Scientist: How does a small helical protein grip a site made largely of loops, where opposite charges and exposed backbone surround a few hydrophobic side chains? The target is peptide deformylase from Bacteroidota, and the design is a 73-residue minibinder.

Target: MAVLEVIKMGNPLLRKVSEAVDIDEIKSDDFQGFVDDLIATMRNKSGVGIAAPQVGVLKRVFTMEAKKNERYPDKKSFPLSVVINPRIETLSDEMVDSWEGCLSIPGIRGRLKRYKTVKLSGYDIKGNRFEKVLDDFSAIVAQHELDHLNGVLLIDRMPSMETLSFQEEYDTYWNV

Starting binder: LLEAIKAIKSPEEGDRFVVKVAKGLQRFAQGQIDELTKKGASQKELAPARDFFNDVETKITDALDKIIAILQQ

Predicted complex (target, then binder):
Amino acid sequence: MAVLEVIKMGNPLLRKVSEAVDIDEIKSDDFQGFVDDLIATMRNKSGVGIAAPQVGVLKRVFTMEAKKNERYPDKKSFPLSVVINPRIETLSDEMVDSWEGCLSIPGIRGRLKRYKTVKLSGYDIKGNRFEKVLDDFSAIVAQHELDHLNGVLLIDRMPSMETLSFQEEYDTYWNV
Amino acid sequence: LLEAIKAIKSPEEGDRFVVKVAKGLQRFAQGQIDELTKKGASQKELAPARDFFNDVETKITDALDKIIAILQQ
């Protein structure tokens, strides 16, 4: 299992639309090994999610997991999910504010709105279809990671640049 | 297109068909995004158009299911 290099904003691969994974590819040794590396990278970087394009791989797969995490200490935990060919449907128009960071935009936070409740579906690492309803933090994370698969970064969804903050300033003035 | 849909004999074949169509749309859209970027479109301007891909496989699946239901009448 290897920790992969996380590419940063400015790298043009982050602006590409990732391609769907062939269903027969899911159980291949290469794809299984890649997903193991993606999980290891997320955990090594203390992320709550990571998408394949963030490691330079333009495939529609992301992982998400929230344990007790210094980056998001007030947020509810959720178990590891590997989501292949993800789809998101909004279940209501209700939106919440989200102060988001990104492993590809290190040391920066910004405030944007996300849908509060979504239905996430796709394939799991065994190649089986699944769907589940997510709310609040897990819904925010899933929307963030799906954006990466479409070449969208959190800064694209901010209503303005006024809340774009270095991490220390976020911790001092906004994370109170 | 219709002949390819008629050839689908299982849910698994349907899933493979949906992935194939989605890959084509993703490739086509990437080409269009590249052209708009060359013409000066900002990433903020492009973000709502990229939202189309949030549920493209669902859209394709829904359309496919309706076509198959019609063909079985």

Colleague: It uses its second and third helices. All structures and binding effects here come from computation, not measurement.

Scientist: Suppose V19L and K23R are present in helix 2. Val19 rests on target Ile23, while Lys23 touches target Ala20 and pairs with Asp22. Is this a poorer binder?

Colleague: Yes, a far poorer one by prediction, with no reliable pose. Both mutations add bulk, which may spoil a close fit, but either could be responsible.

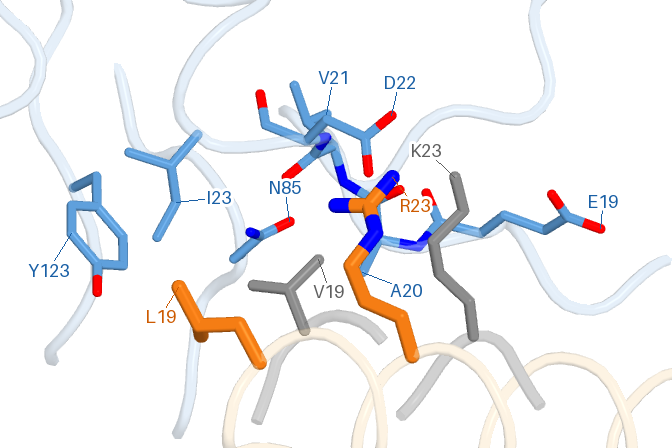
V19L and K23R on the earlier pose, old side chains gray and new orange, with target residues including Ala20, Asp22 and Ile23 blue. Here and below, any dashes link polar atoms that lie close in one sampled model; only those that persist from model to model count as bonds in the text.

Scientist: Binder Arg27 forms a salt bridge with target Glu19, and Arg50, in helix 3, hydrogen-bonds to the target backbone at Arg15 and Asn150. What is the impact of R27Q with R50Q?

Colleague: Predicted binding strength falls sharply, and the binder's placement becomes uncertain. Shorter, neutral glutamine may be unable to replace one or both arginines.

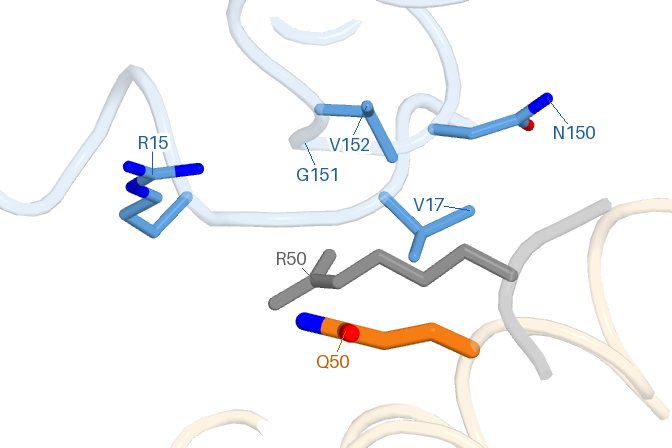
R50Q beside target Arg15, Asn150, Gly151 and Val152.

Scientist: Binder Arg16 pairs with target Asp24, while Asp55 only grazes target Arg87 and Ile88. Is R16M with D55Q an upgrade or a downgrade?

Colleague: A large predicted downgrade, without a dependable pose. Losing the Arg16 salt bridge is a plausible cause, though this trial doesn't isolate it.

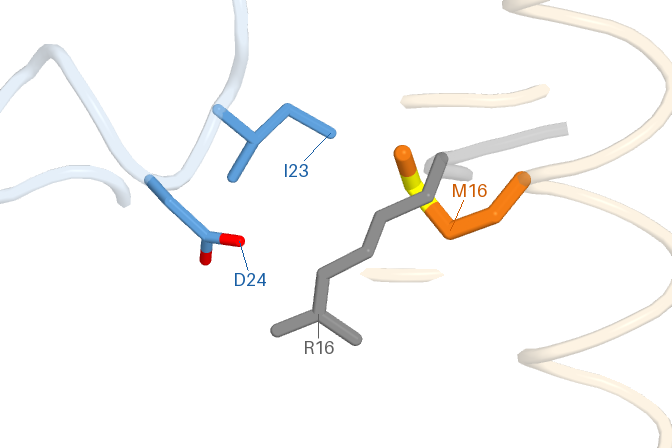
R16M on the earlier pose, near target Ile23 and Asp24.

Scientist: Glu57, in helix 3, lies against target Asn85 and Arg87. Does E57D favour binding or disfavour it?

Colleague: Neither, the prediction suggests, so the starting design remains the incumbent. The shorter aspartate makes no lasting contact, which implies that the glutamate's packing contributes little.

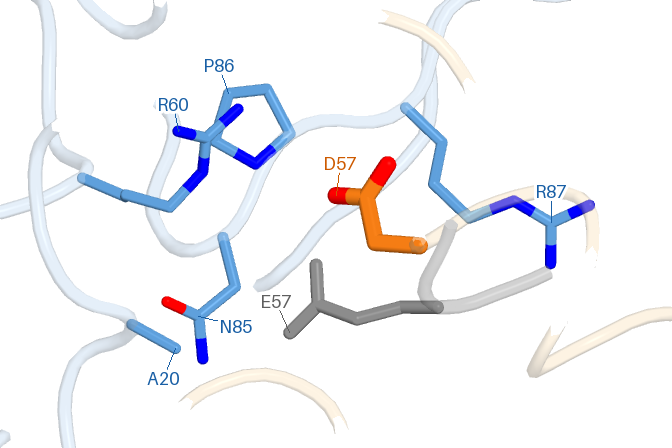
E57D with target Arg60, Asn85 and Arg87.

Scientist: Binder Lys23 pairs with target Asp22, and Gln26 lies over target Val17 and Glu19, hydrogen-bonding to Ala20's backbone. Does K23D with Q26I compromise binding?

Colleague: Yes, modelled binding is weaker, and no pose is trustworthy. Aspartate could repel target Asp22, and isoleucine's side chain cannot hydrogen-bond. Either may matter.

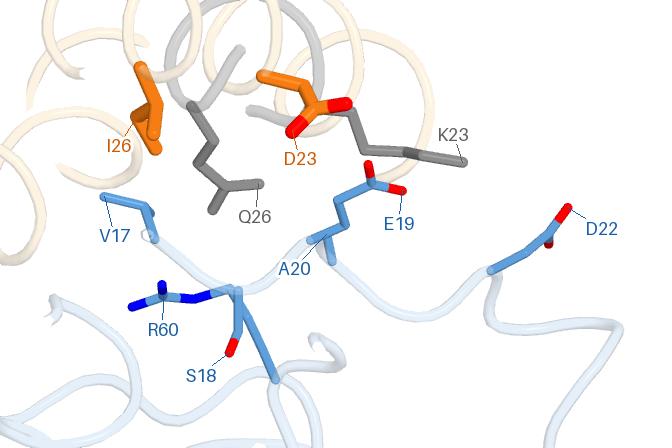
K23D and Q26I near target Val17, Glu19, Ala20 and Asp22.

Scientist: Besides its backbone bonds, binder Arg50 lies along target Asn150, Gly151 and Val152. Is R50K better, worse or the same?

Colleague: Better, as predicted, and it joins the incumbent. Lys50 bonds to the target backbone at Asn150 and Gly151 and still touches Val152. Elsewhere, binder Asp65 gains salt bridges to target Arg87 and Arg129, while binder Asp34 loses its bridge to target Lys16. The smaller charged group may let helix 3 settle differently.

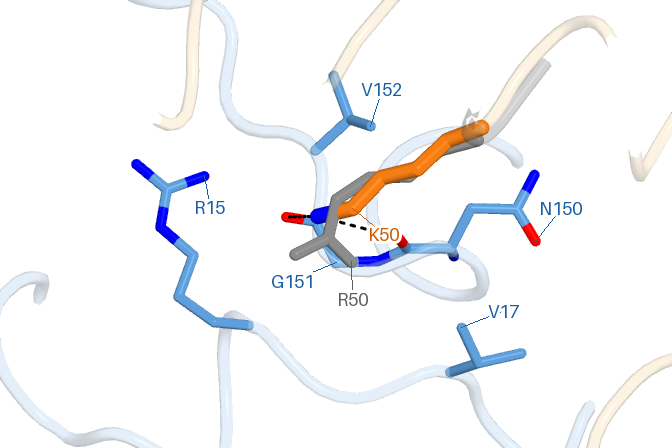
R50K beside target Asn150, Gly151 and Val152.

Scientist: Asp15, in helix 2, hydrogen-bonds to target Tyr123 and pairs with Arg129. Suppose D15E is added. Does the binder become poorer?

Colleague: Yes, it is expected to. Glu15 keeps both interactions, but binder Asp65 loses its salt bridges. The extra length may disturb the arrangement around their shared partner, target Arg129.

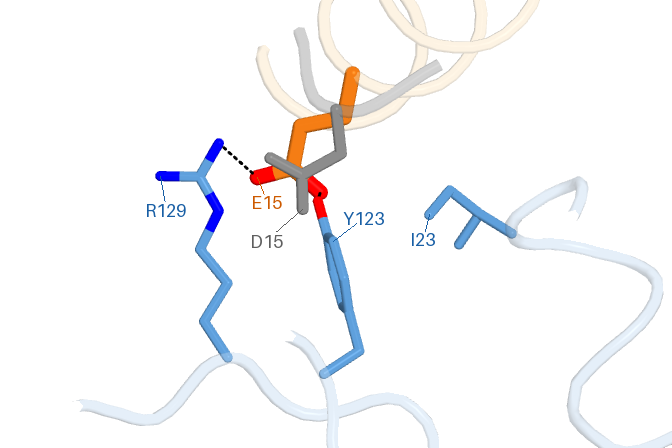
D15E with target Ile23, Tyr123 and Arg129.

Scientist: Binder Asp65 bridges target Arg87 and Arg129, while its neighbour Lys66 has no lasting contact. Identify the impact of D65E with K66E.

Colleague: Computed binding strength decreases. Neither glutamate holds on to the target. Position 65 keeps its charge, so reach may be the problem, although the charge reversal at 66 could contribute.

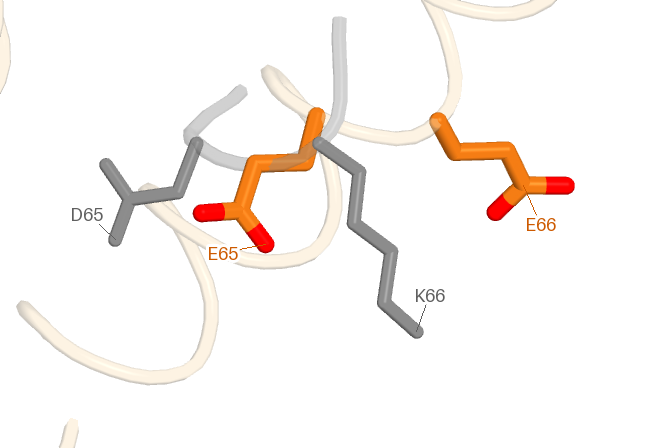
D65E and K66E, with the old binder overlaid on the new pose and no target residue close enough to draw.

Scientist: Asp34, in helix 2, now just brushes target Lys16. Is D34Y an upgrade or a downgrade?

Colleague: A steep downgrade in the prediction, leaving the pose unresolved. So faint a contact doesn't explain that, though aromatic bulk or the lost charge might.

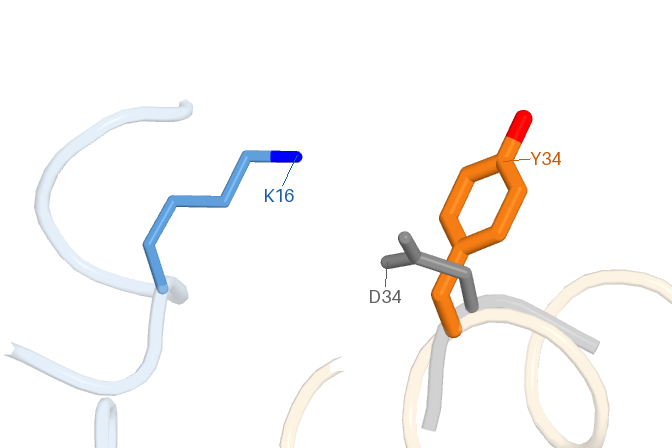
D34Y on the earlier pose, beside target Lys16.

Scientist: In the incumbent's helix 3, neither Asp55 nor Glu57 steadily touches the target. Does D55R with E57M favour binding or disfavour it?

Colleague: It strongly favours predicted binding, and both mutations carry forward. Arg55 has no steady partner and Met57 only skims target Arg60, so direct contacts explain little. Packing appears elsewhere: binder Asp15, Arg27 and Lys50 against target Ile23, Glu19 and Gly151, respectively. Removing two acids may improve the charge balance, but neither mutation can be credited alone.

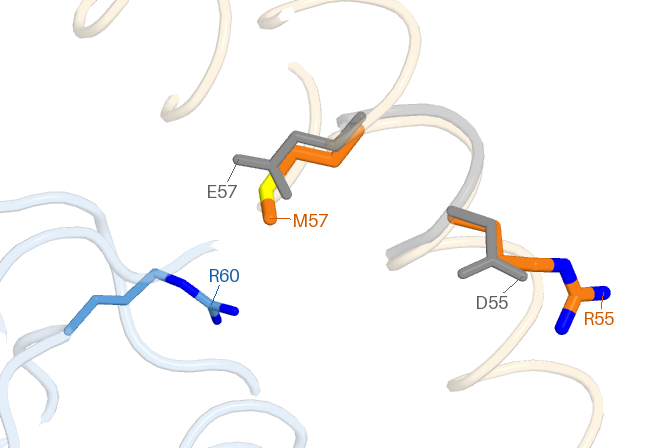
D55R and E57M with target Arg60.

Scientist: Ile5 in helix 1 and Lys20 in helix 2 have no regular target partners. Does I5L with K20E compromise binding?

Colleague: No, it is predicted to match the incumbent, which stays. Glu20 sits near the like charge of target Asp22, and binder Asp15 stops touching target Ile23, apparently at little cost.

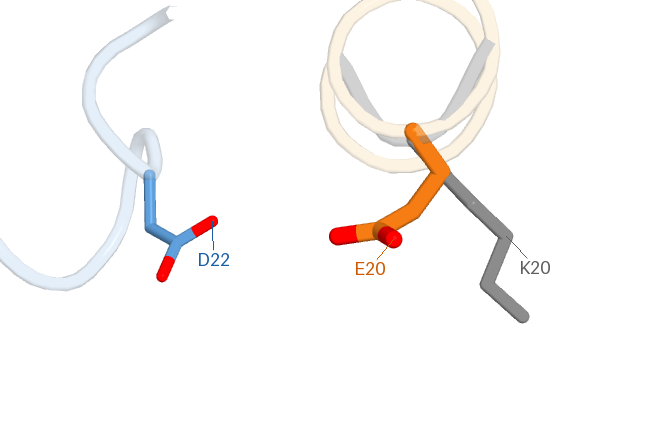
K20E, from the paired mutations, near target Asp22.

Scientist: Is K20E alone, replacing that unengaged lysine, better, worse or the same?

Colleague: About the same in computed binding, and it isn't kept. The same contact changes recur, suggesting that I5L hides no penalty.

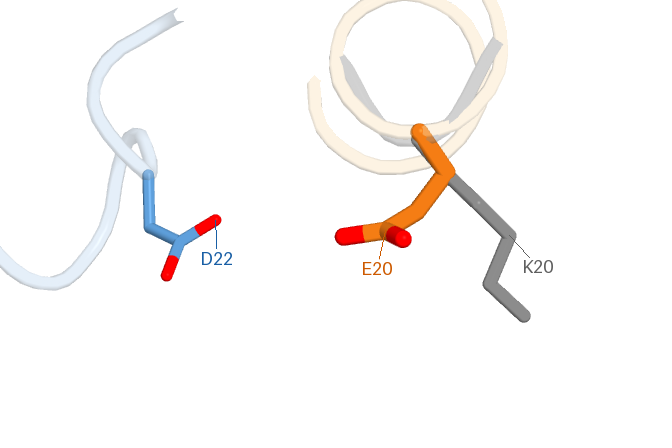
K20E beside target Asp22.

Scientist: Suppose K23R and Q26M are present. Binder Lys23 currently pairs with target Asp22, and Gln26 bonds to the backbone of target Ala20. Is the result a poorer binder?

Colleague: Yes, much poorer in the model. Arg23 bridges target Glu19 and Asp22 and bonds to Ala20's backbone, while Met26 spreads across target Val17, Glu19, Ala20 and Arg60. Those contacts may not repay the loss of glutamine's hydrogen bond, or arginine may itself fit badly.

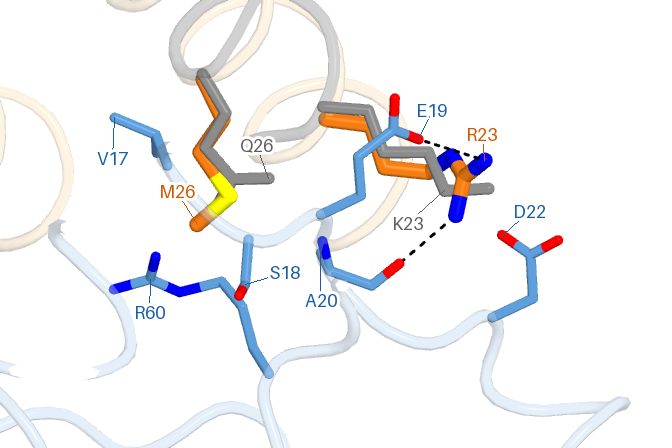
K23R and Q26M with target Val17, Glu19, Ala20, Asp22 and Arg60.

Scientist: Asn54, in helix 3, rests against target Asn150 and hydrogen-bonds to it. What does N54T do to binding strength?

Colleague: It is predicted to decrease. Thr54 keeps a hydrogen bond but loses the packing, perhaps because its short, branched side chain fits less snugly.

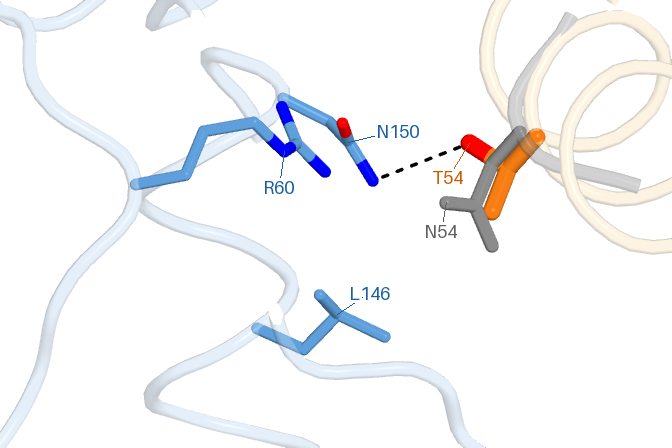
N54T near target Arg60, Leu146 and Asn150.

Scientist: Binder Ile5 makes no lasting target contact. Is I5L alone an upgrade or a downgrade?

Colleague: Neither; it is a predicted sideways move and isn't adopted. Leu5 also stays off the target, so the interface probably feels little change.

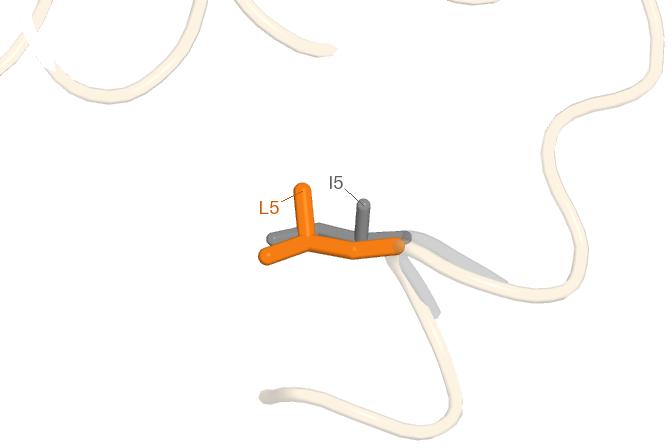
I5L, with no target residue close enough to draw.

Scientist: Binder Arg27 lies against target Glu19 in a salt bridge, and Gln43, in helix 3, touches target Arg15. Does R27K with Q43M favour binding or disfavour it?

Colleague: It heavily disfavours modelled binding. Met43 still touches target Arg15, but Lys27 loses its partner. Arginine's reach and broad charged group may be needed there, though neither mutation is tested alone.

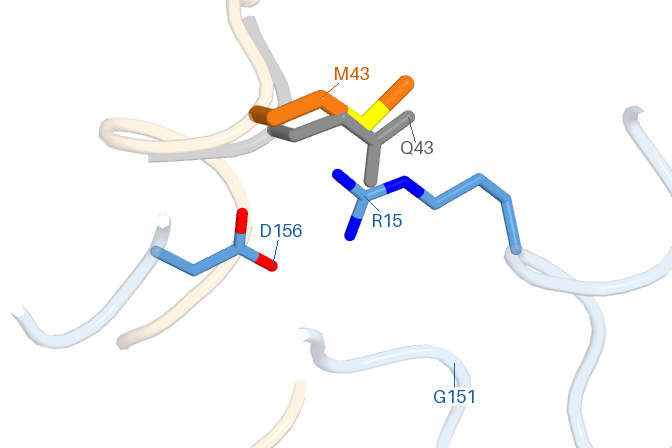
Q43M near target Arg15, Gly151 and Asp156.

Scientist: Which design is best overall?

Colleague: The one carrying R50K, D55R and E57M. It is predicted to bind far better than the start, with a confidently modelled interface.

Final binder: LLEAIKAIKSPEEGDRFVVKVAKGLQRFAQGQIDELTKKGASQKELAPAKDFFNRVMTKITDALDKIIAILQQ

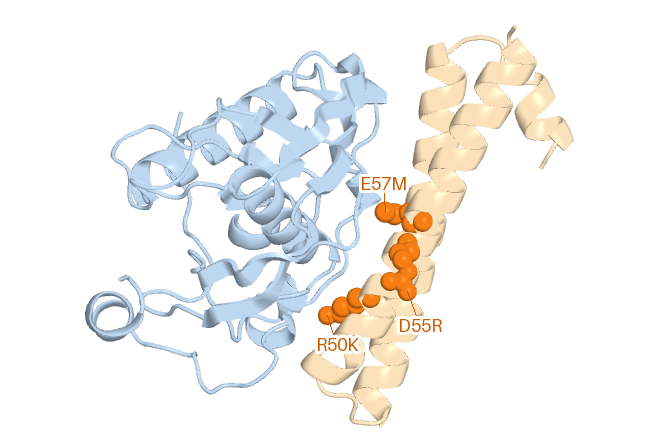
The final complex, target pale blue and binder pale orange, with the R50K, D55R and E57M side chains as orange spheres.

Scientist: What does this target want from a binder?

Colleague: On helix 2, the predictions favour short, acidic Asp15 against target Tyr123 and Arg129. They also favour basic Arg16, Lys23 and Arg27 facing target Asp24, Asp22 and Glu19, compact Val19 on target Ile23, and Gln26 bonding to the target backbone, although that evidence comes from paired mutations.

On helix 3, they favour Lys50 at the target's Gly151 loop, Asn54 against target Asn150, and Asp65 between target Arg87 and Arg129. Arg55 and Met57 help as a pair despite scant contact, while binder positions 5 and 20 tolerate the mutations tried.

They argue against tyrosine at binder position 34, against trading the interface's hydrogen bonds and salt bridges for hydrophobic bulk, and against assuming that side chains of equal charge are interchangeable. Here, length and shape appear to matter alongside charge.